Biochemist: The target here is a bacterial DUF3144 domain-containing protein, and the binder is a nanobody, a single antibody domain. I number both sequentially along the chains shown, not by an antibody scheme.
Target sequence: MSKNIDMDTLYKTADKFIDLANILAQEDKSGTVGSAFRFAAARYSAFELSLSNRDLAKEKEELKEELLKDYALMLDENLDVYIRHLREKAQQEKSQSKLKVFS
Starting nanobody sequence: QVQLQESGGGLVQAGGSLRLSCAAAGRTSLTLSMGWFRQAPGKEREFVGTMFGSRKFKYYADSVKGRFIISRDNAKNTVYLQMNSLKPEDTAVYYCAAFAINIGNGTYEVYWGQGTQVTVSS

In silico complex, binder last:
Amino acid sequence: MSKNIDMDTLYKTADKFIDLANILAQEDKSGTVGSAFRFAAARYSAFELSLSNRDLAKEKEELKEELLKDYALMLDENLDVYIRHLREKAQQEKSQSKLKVFS
Amino acid sequence: QVQLQESGGGLVQAGGSLRLSCAAAGRTSLTLSMGWFRQAPGKEREFVGTMFGSRKFKYYADSVKGRFIISRDNAKNTVYLQMNSLKPEDTAVYYCAAFAINIGNGTYEVYWGQGTQVTVSS
């Protein structure tokens, strides 16, 4: 993740993409929307790099590795939020069952 | 869903230090990042720094890098901003922010504190 990006702007901008994906996913449940989202990210990344001063032919593997490393970090942290949520949901269901038994 | 309360602001001489605190309450488990923003009189709110994710990666605005340190006490649900080598340009209202996931649709909500005033005299 770039050190120069305002985190508030990042999240708000990312939400615009997610909102569109959610709209499209209401119409198409096949998994295509998620695949297209990831494909678009790869295409746009290559486009942005084409505008840089980098030599894409010589630096392809380095550039690819850098982008994949950043994505993996973002994915790990987002998965951890959902993991915590699911753990808490399971604990809440156990507490509700316990409360129900005592009432 | 997340309530934030800042504290620790005040008046300090240039070159001095302050530590800001931000206590979080409510559904804090959904929070992906917590951080600090500031707004000087007549200026737009600007990013100061953030602590991202469970591995607590830290990112700072260039203007504060090396002088400000974000840390967190998970037991107290509190994030801190240690501000060293303060300059008059650091004078602002400092806001704590939390970025929490909306489970239902994958978007994020931003929660803000009330702000705490930091004034650095020359």
Where on the target does the nanobody sit?

Structural biologist: Mostly on helical residues of the target, between M7 and N22 and again between L73 and E88, with the K3 to D6 loop at one edge. The surface mixes greasy residues such as Y11, L73, V81 and Y82 with acids such as D8, D15, E77 and E88. All three of the nanobody's CDR loops touch it, helped by a few framework residues. Keep in mind that the structures and the effects on binding alike are a prediction model's reasonable guesses, not laboratory measurements.

Biochemist: I'd be much obliged if you could tell me whether F57Y in CDR2, together with G106F and Y108N in CDR3, improves the affinity of this binder for the target.

Structural biologist: No, predicted affinity drops, and by a large margin. In the starting design, F57 packs on the target's L73, G106 makes only slight contact with I18 and Y82, and Y108 packs on Y11, hydrogen-bonds to N78 and makes a backbone hydrogen bond to D15. The model can't place the variant reliably, so its new contacts are unknown. Losing the large aromatic ring at 108 may hurt, but three substitutions arrive together and none can be singled out. The starting design remains the incumbent.

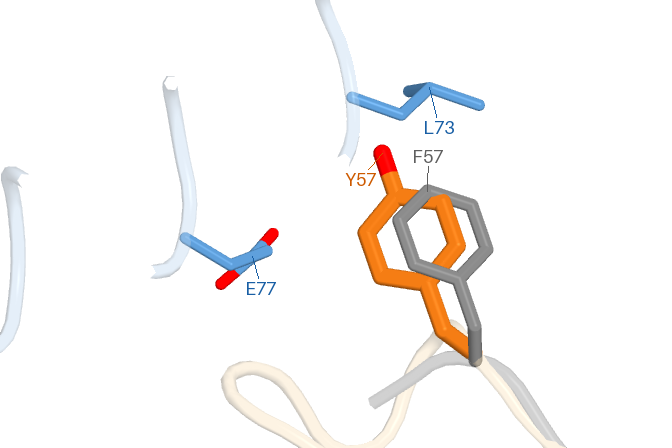
Close-up of F57Y, with the old side chain gray, the new one orange and the target's L73 and E77 in blue, the variant laid onto the earlier design's pose. Here and below, any dashes link polar atoms that lie close in one sampled model; the description keeps to bonds found in a majority of the models.

Biochemist: How would binding to the target shift if the binder took on F52L and S54D, both in CDR2?

Structural biologist: It would probably weaken. In the incumbent, F52 packs on the target's M7 and E77, while S54 hydrogen-bonds to E77 through both its backbone and its side chain. The variant has no dependable predicted placement, so I can't say what replaces those contacts. One plausible factor is charge: S54D puts an acid where the neighbor is already an acid, E77. F52L changes at the same time, though, so the blame can't be divided. The incumbent stays.

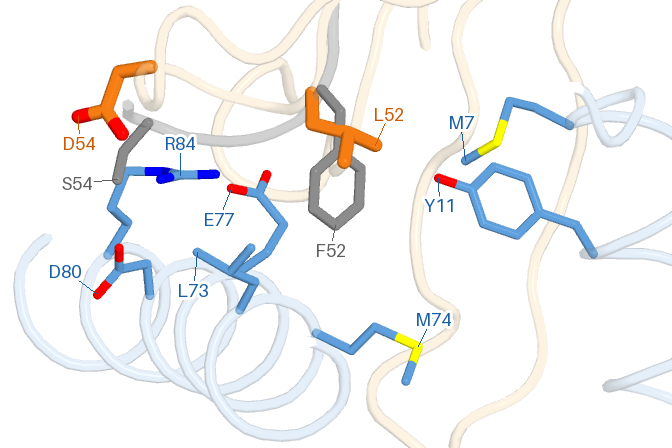
Close-up of F52L and S54D near the target's M7, Y11, M74, E77 and R84.

Biochemist: Predict the consequence of S33D in CDR1 plus I103V and N105T in CDR3 for target engagement.

Structural biologist: Probably stronger engagement, a plain gain. S33 already hydrogen-bonds to the target's Y11; D33 keeps that bond and packs on the ring as well. V103 still packs on Y82 and H85, as I103 does, and residue 105 still makes its backbone hydrogen bond to N22. Elsewhere, F52 picks up M74, while T31 loses a backbone hydrogen bond to R84 and R45 loses its salt bridge with D8. The fuller contact with Y11 may contribute, but the three substitutions aren't separated. All three are carried forward in the new incumbent.

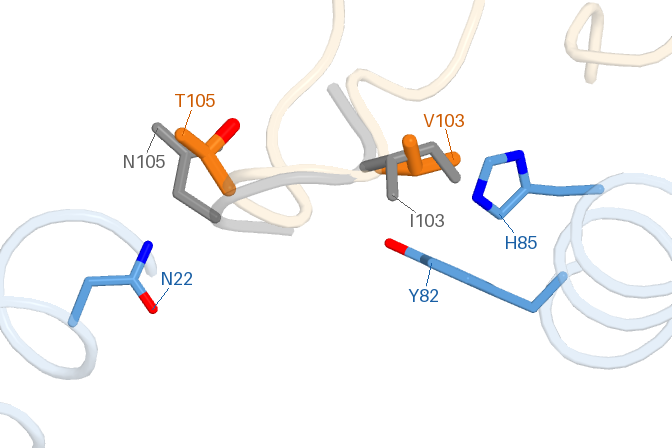
Close-up of I103V and N105T beside the target's N22, Y82 and H85.

Biochemist: Say we introduce Y108I, alone, in CDR3. What happens to binding?

Structural biologist: Binding increases, by prediction, and again plainly. Residue 108 keeps its roles: the side chain packs on the target's Y11, and the backbone hydrogen-bonds to D15. Around it, L32 now packs on Y11 and N78, and F99 packs on D8. My inference is that a compact, greasy side chain suits the contact with Y11, and that neither a ring nor a hydroxyl is needed at 108. Because this substitution stands alone, the gain belongs to it. I108 joins D33, V103 and T105 in the incumbent.

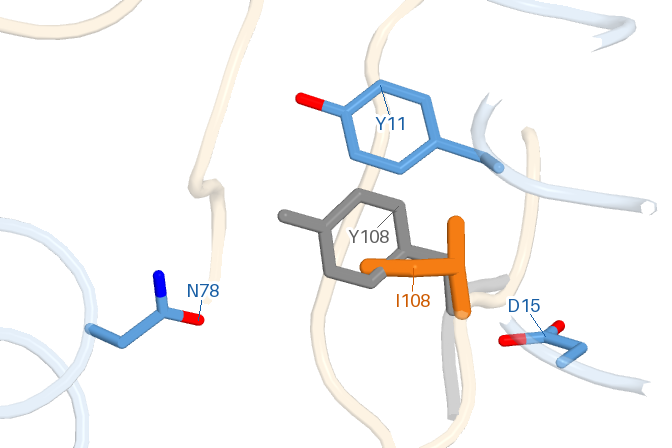
Close-up of Y108I with the target's Y11, D15 and N78.

Biochemist: I'd like to know whether G53A, a single added methyl in CDR2, improves affinity for the target.

Structural biologist: No, predicted affinity drops sharply. Residue 53 only grazes the target's E77, before and after. The changes lie elsewhere: R27 loses a hydrogen bond to H85, S29 loses its backbone hydrogen bond to R84, L32 no longer packs on Y11, and D33 comes close to E77, where like charges repel. T31 gains packing on R84, and V103 gains a backbone hydrogen bond to Y82. Perhaps even a small side chain is unwelcome at 53, though the direct contact doesn't show why. The incumbent keeps G53.

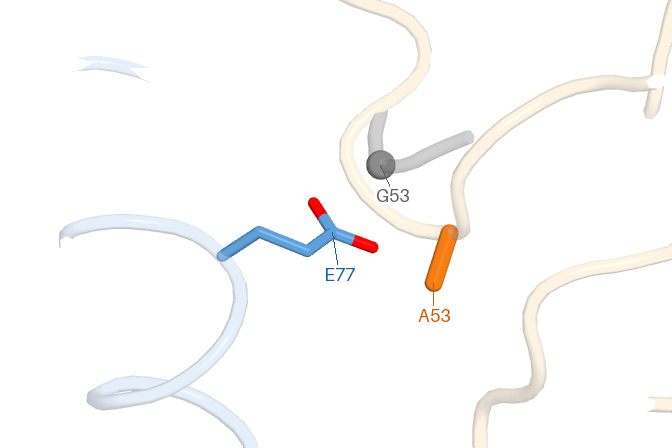
Close-up of G53A at the target's E77, with the old binder laid onto the new pose.

Biochemist: How would binding shift with S29H in CDR1 and I101H in CDR3?

Structural biologist: It would likely weaken, and heavily. S29 hydrogen-bonds to the target's E88 and, through its backbone, to R84; H29 merely packs on E88. I101 packs on V81 and Y82, but H101 keeps only V81. R27 also loses its hydrogen bond to H85. Histidine is more polar than isoleucine, so it is probably a poorer match for the greasy V81 and Y82 contact. How much of the loss comes from position 29 remains open. The incumbent is unchanged.

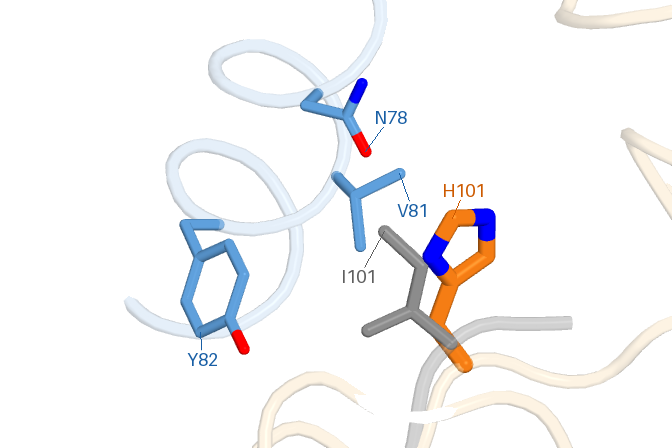
Close-up of I101H near the target's N78, V81 and Y82.

Biochemist: Predict what D33G in CDR1 and V103L in CDR3 do to target engagement.

Structural biologist: Probably much weaker engagement. D33 hydrogen-bonds to and packs on the target's Y11, whereas G33 has no side chain and makes only slight contact there. L103 still packs on Y82 and H85, just as V103 does, and F52 gains packing on Y11. The contact lost at 33 is the likelier culprit, but that is an inference from a pair, and V103L may carry a cost the contacts don't reveal. The incumbent holds.

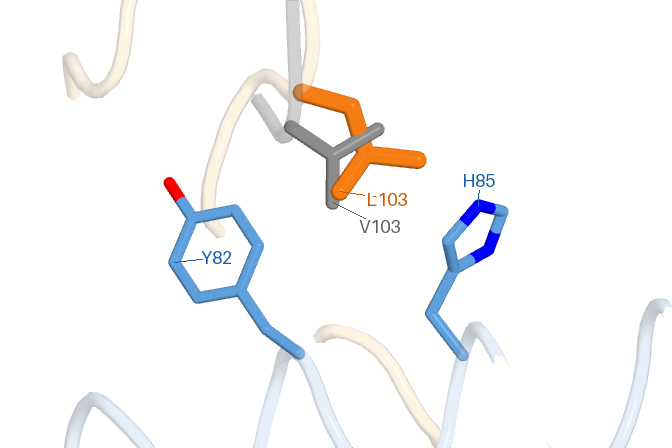
Close-up of V103L beside the target's Y82 and H85.

Biochemist: Next candidate: Y59L in CDR2 with I108L in CDR3. What happens to binding?

Structural biologist: Binding decreases in the model. Y59 packs on the target's M7, while L59 packs on I5 instead. L108 keeps both the Y11 packing and the backbone hydrogen bond to D15. Other contacts thin out: L32 loses Y11, F52 loses E77 and F57 loses L73. Leucine at 59 gives up an aromatic ring, which may matter, but the pair doesn't tell us which substitution does the damage. Both are dropped.

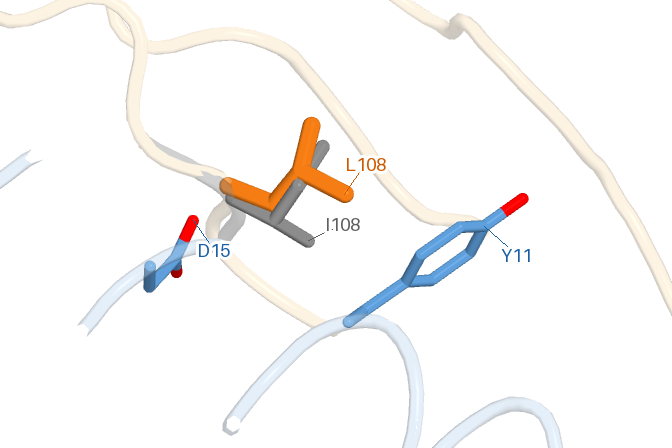
Close-up of I108L with the target's Y11 and D15.

Biochemist: Do F99Y and I101V, both in CDR3, improve the binder's affinity?

Structural biologist: No, affinity is expected to hold steady. Y99 still packs on the target's D8 and Y11 and adds a hydrogen bond to D8. V101 packs on V81 and Y82, as I101 does, and V103 gains a backbone hydrogen bond to Y82. Isoleucine and valine are both greasy and branched, which probably explains why that contact survives. The extra hydrogen bonds bring no visible benefit. The incumbent keeps F99 and I101.

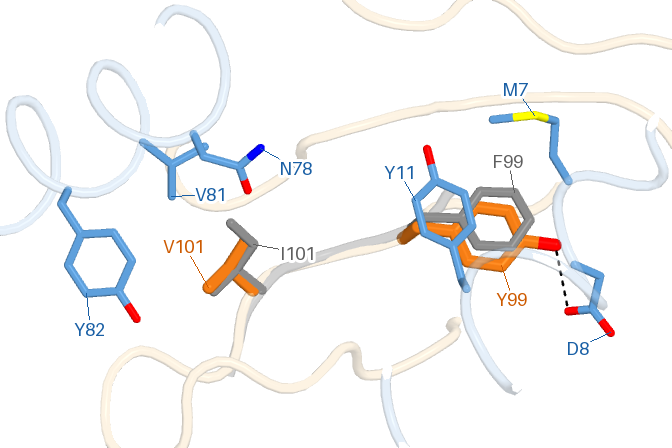
Close-up of I101V and F99Y with the target's D8, Y11, V81 and Y82.

Biochemist: How would binding to the target respond to L30F in CDR1?

Structural biologist: It would probably not shift. L30 packs on the target's H85; F30 packs on H85 and also on V81. V103 gains a backbone hydrogen bond to Y82, while R27 loses its hydrogen bond to H85. Both side chains are large and nonpolar, so either seems able to fill this role. With no predicted gain, L30 stays.

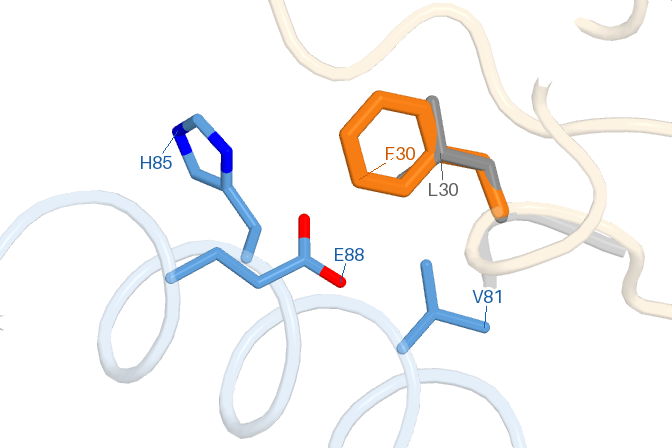
Close-up of L30F near the target's V81, H85 and E88.

Biochemist: Predict the consequence of Y59H in CDR2 with V103A and G106S in CDR3 for engagement.

Structural biologist: Probably far weaker engagement, despite some new polar contacts. Y59 packs on the target's M7; H59 packs on N4 and I5 and hydrogen-bonds to the backbone of I5. S106 gains a hydrogen bond to Y82. Against that, A103 keeps H85 but loses Y82, and R27 loses its hydrogen bond to H85. Alanine is smaller than valine, so it probably fills the Y82 contact less well. That is only one possible share of a three-part change. The incumbent stands.

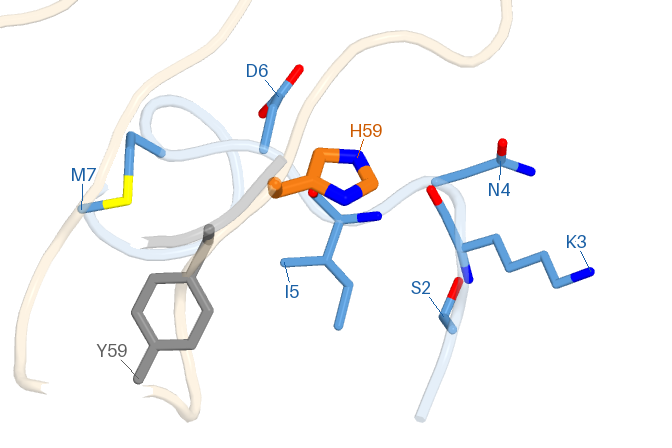
Close-up of Y59H with the target's N4, I5, D6 and M7.

Biochemist: And F99Y by itself, without I101V. What happens to binding?

Structural biologist: Binding stays put, as far as the model can tell. Y99 packs on the target's D8 and Y11, as F99 does, and again adds a hydrogen bond to D8. So the aromatic ring appears to be the useful feature, with the hydroxyl tolerated but not rewarded. F99 remains in the incumbent.

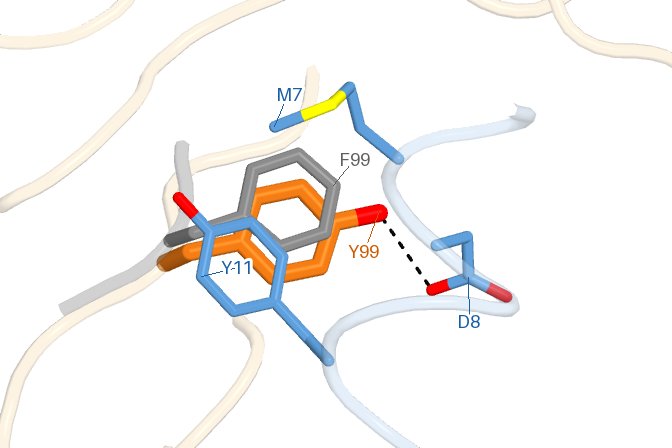
Close-up of F99Y with the target's M7, D8 and Y11.

Biochemist: Would affinity improve with T31Q in CDR1 plus V103R and T107H in CDR3?

Structural biologist: No, it is predicted to drop a long way. In the incumbent, T31 makes slight contact with the target's V81 and R84, V103 packs on Y82 and H85, and T107 packs on D15 and I18. The model offers no trustworthy placement of the variant, so the replacements can't be read. A long, charged arginine is probably a poor stand-in for a small, greasy valine, but the other two substitutions may matter as much. None is kept.

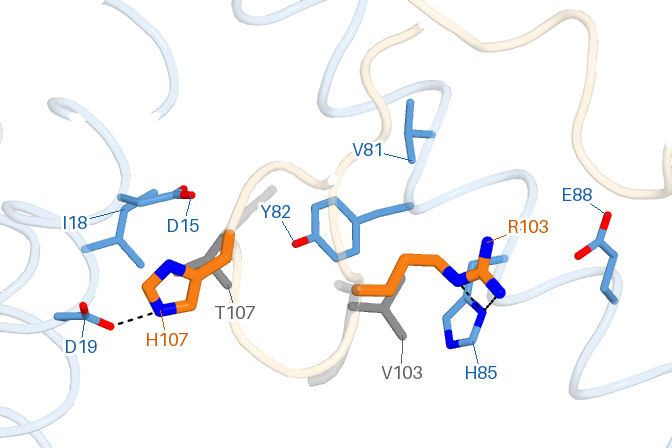
Close-up of T107H and V103R with the target's D15, I18, Y82 and H85.

Biochemist: How would binding shift with D33F in CDR1, S54F in CDR2 and T107A in CDR3?

Structural biologist: It would likely weaken severely. D33 hydrogen-bonds to and packs on the target's Y11, S54 makes a backbone hydrogen bond to E77, and T107 packs on D15 and I18. Here too the variant's position is too uncertain to interpret. Phenylalanine can't replace the polar side chain at 33, which may be part of the trouble, yet the three effects stay tangled. The incumbent is unchanged.

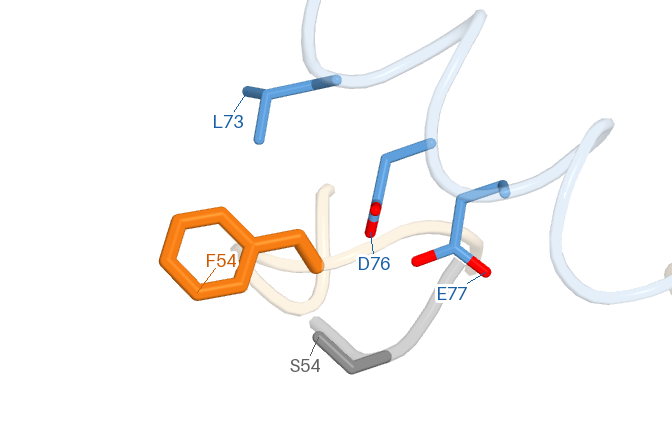
Close-up of S54F near the target's L73, D76 and E77, with the variant laid onto the earlier design's pose.

Biochemist: Predict what F52S and F57L, both in CDR2, do for engagement.

Structural biologist: Probably stronger engagement, a plain improvement. F52 packs on the target's M74 and E77; S52 still packs on E77 and adds a hydrogen bond to it. F57 packs on L73 alone, whereas L57 packs on L73, M74 and E77, so M74 stays covered. A small polar residue beside the acid and a flexible greasy one beside L73 and M74 look like a sensible division of labor. The pair earns the credit jointly. S52 and L57 enter the incumbent alongside D33, V103, T105 and I108.

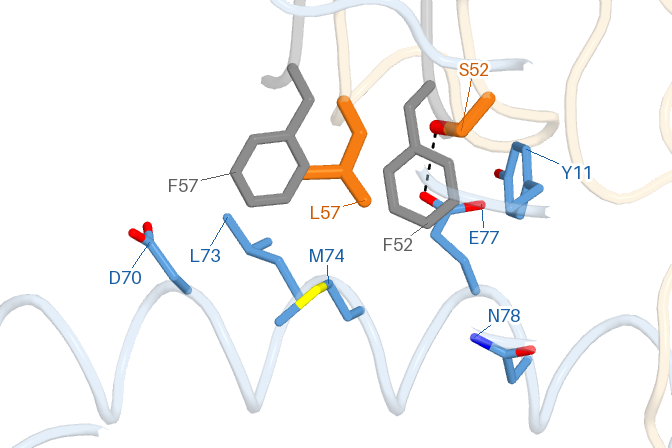
Close-up of F57L and F52S with the target's L73, M74, E77 and N78.

Biochemist: Now K56R and K58T, also in CDR2. What happens to binding?

Structural biologist: No change in binding is expected. K56 packs on the target's L73; R56 does too, and adds a salt bridge with D76. Residue 58 has no steady contact with the target either way. L32 loses its packing on V81, which may offset the new salt bridge. The incumbent keeps both lysines.

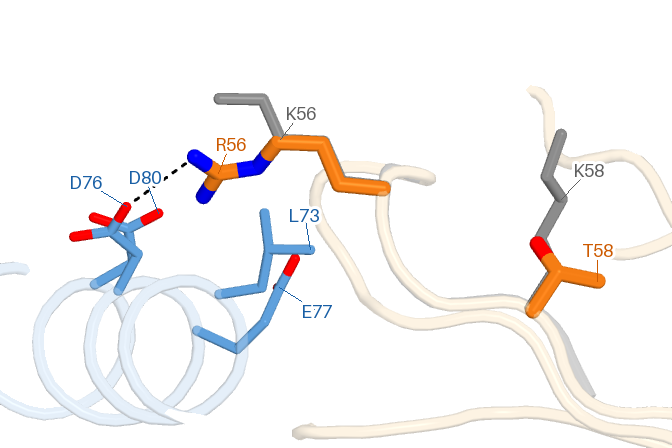
Close-up of K56R and K58T with the target's L73, D76, E77 and D80.

Biochemist: Would G53Y with K56R, again in CDR2, raise affinity?

Structural biologist: No, the model has affinity falling steeply. Y53 packs on the target's R84, and R56 forms salt bridges with E77 and D80 but gives up L73. Meanwhile R27 loses its hydrogen bond to H85, S29 its hydrogen bond to E88, and L30 its packing on H85. D33 also comes close to E77, acid near acid. New charge pairs evidently don't guarantee a better complex. Neither substitution is adopted.

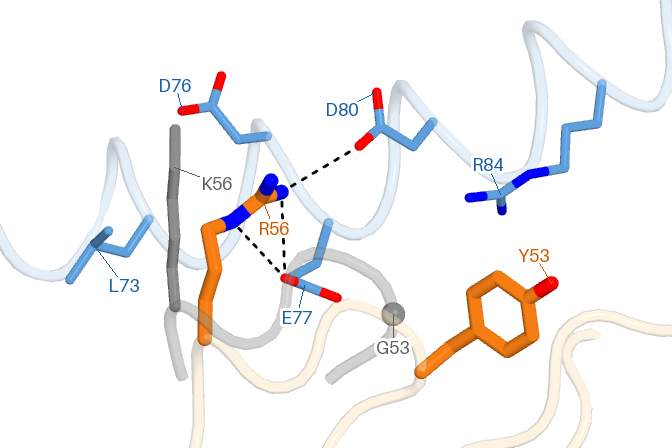
Close-up of K56R and G53Y with the target's L73, D76, E77, D80 and R84.

Biochemist: How would binding respond to L30G and L32Q, both in CDR1?

Structural biologist: It would probably weaken. L30 packs on the target's V81 and H85, but G30 only brushes V81. L32 packs on Y11, E77, N78 and V81; Q32 keeps V81 and gains a hydrogen bond to N78. R27 loses its bond to H85 and F99 its packing on D8, while G53 and V103 gain backbone hydrogen bonds to E77 and Y82. Removing greasy surface from CDR1 is the likely cost, shared in unknown proportion. Both leucines stay.

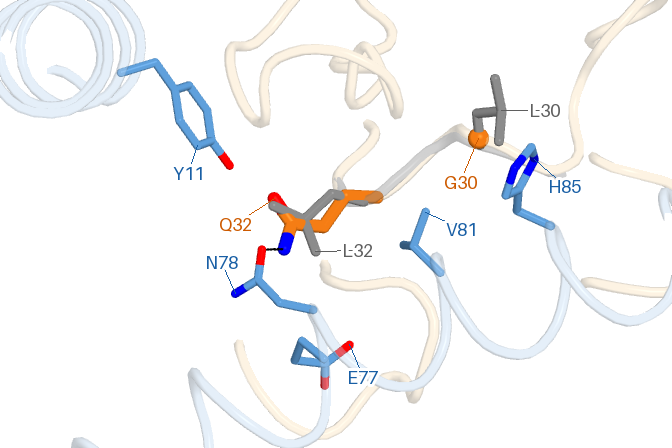
Close-up of L32Q and L30G with the target's Y11, E77, N78, V81 and H85.

Biochemist: Predict the consequence of G53Y on its own.

Structural biologist: Probably weaker engagement. G53 only grazes the target's E77, while Y53 packs on and hydrogen-bonds to R84. In exchange, L30 loses H85 and L32 loses V81. A bulky side chain here probably costs more than its own contacts return. G53 stays.

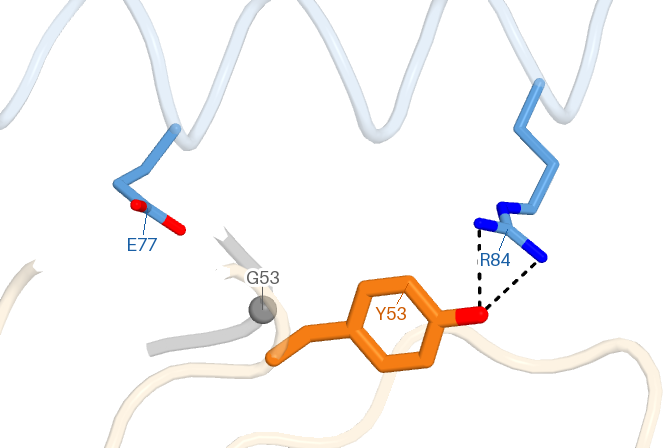
Close-up of G53Y with the target's E77 and R84.

Biochemist: Which design stands as the best, then?

Structural biologist: The incumbent carrying S33D, F52S, F57L, I103V, N105T and Y108I, predicted to bind far better than the start.
Final nanobody sequence: QVQLQESGGGLVQAGGSLRLSCAAAGRTSLTLDMGWFRQAPGKEREFVGTMSGSRKLKYYADSVKGRFIISRDNAKNTVYLQMNSLKPEDTAVYYCAAFAINVGTGTIEVYWGQGTQVTVSS

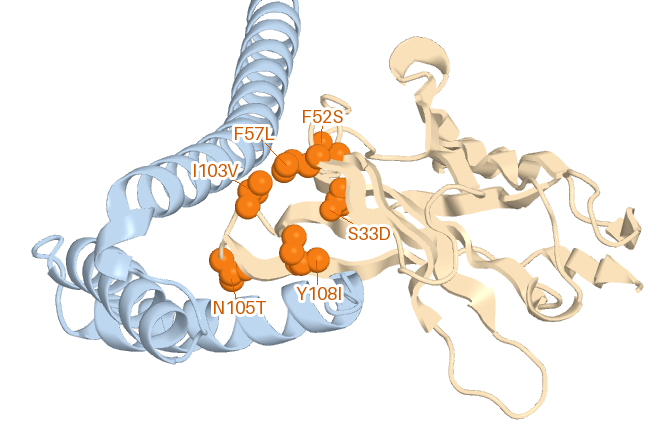
The whole final complex, with the target pale blue, the binder pale orange and the side chains that differ from the start shown as orange spheres.

Biochemist: So what does this target want from a binder?

Structural biologist: The predictions favor greasy side chains facing the target's Y11, V81, Y82 and H85. At binder position 108, isoleucine beats tyrosine on its own evidence. Position 99 accepts phenylalanine or tyrosine, 30 accepts leucine or phenylalanine, and 101 appears to accept isoleucine or valine. Valine at 103 and leucine at 32 look worth keeping, though their replacements are tested only in combinations.

Near the target's E77, small polar residues at 52 and 54, with leucine at 57, fit the best design. Aspartate at 33 suits Y11, while glycine or phenylalanine there appears only in losing groups. Threonine at 107 and tyrosine at 59 are likewise safest left alone, with the same doubt.

The clearest warning is position 53: keep glycine, since alanine and tyrosine each lose ground alone. Beyond that, be wary of putting histidine at 101 or arginine at 103, and don't chase extra hydrogen bonds or salt bridges for their own sake. Several appear here without any predicted gain.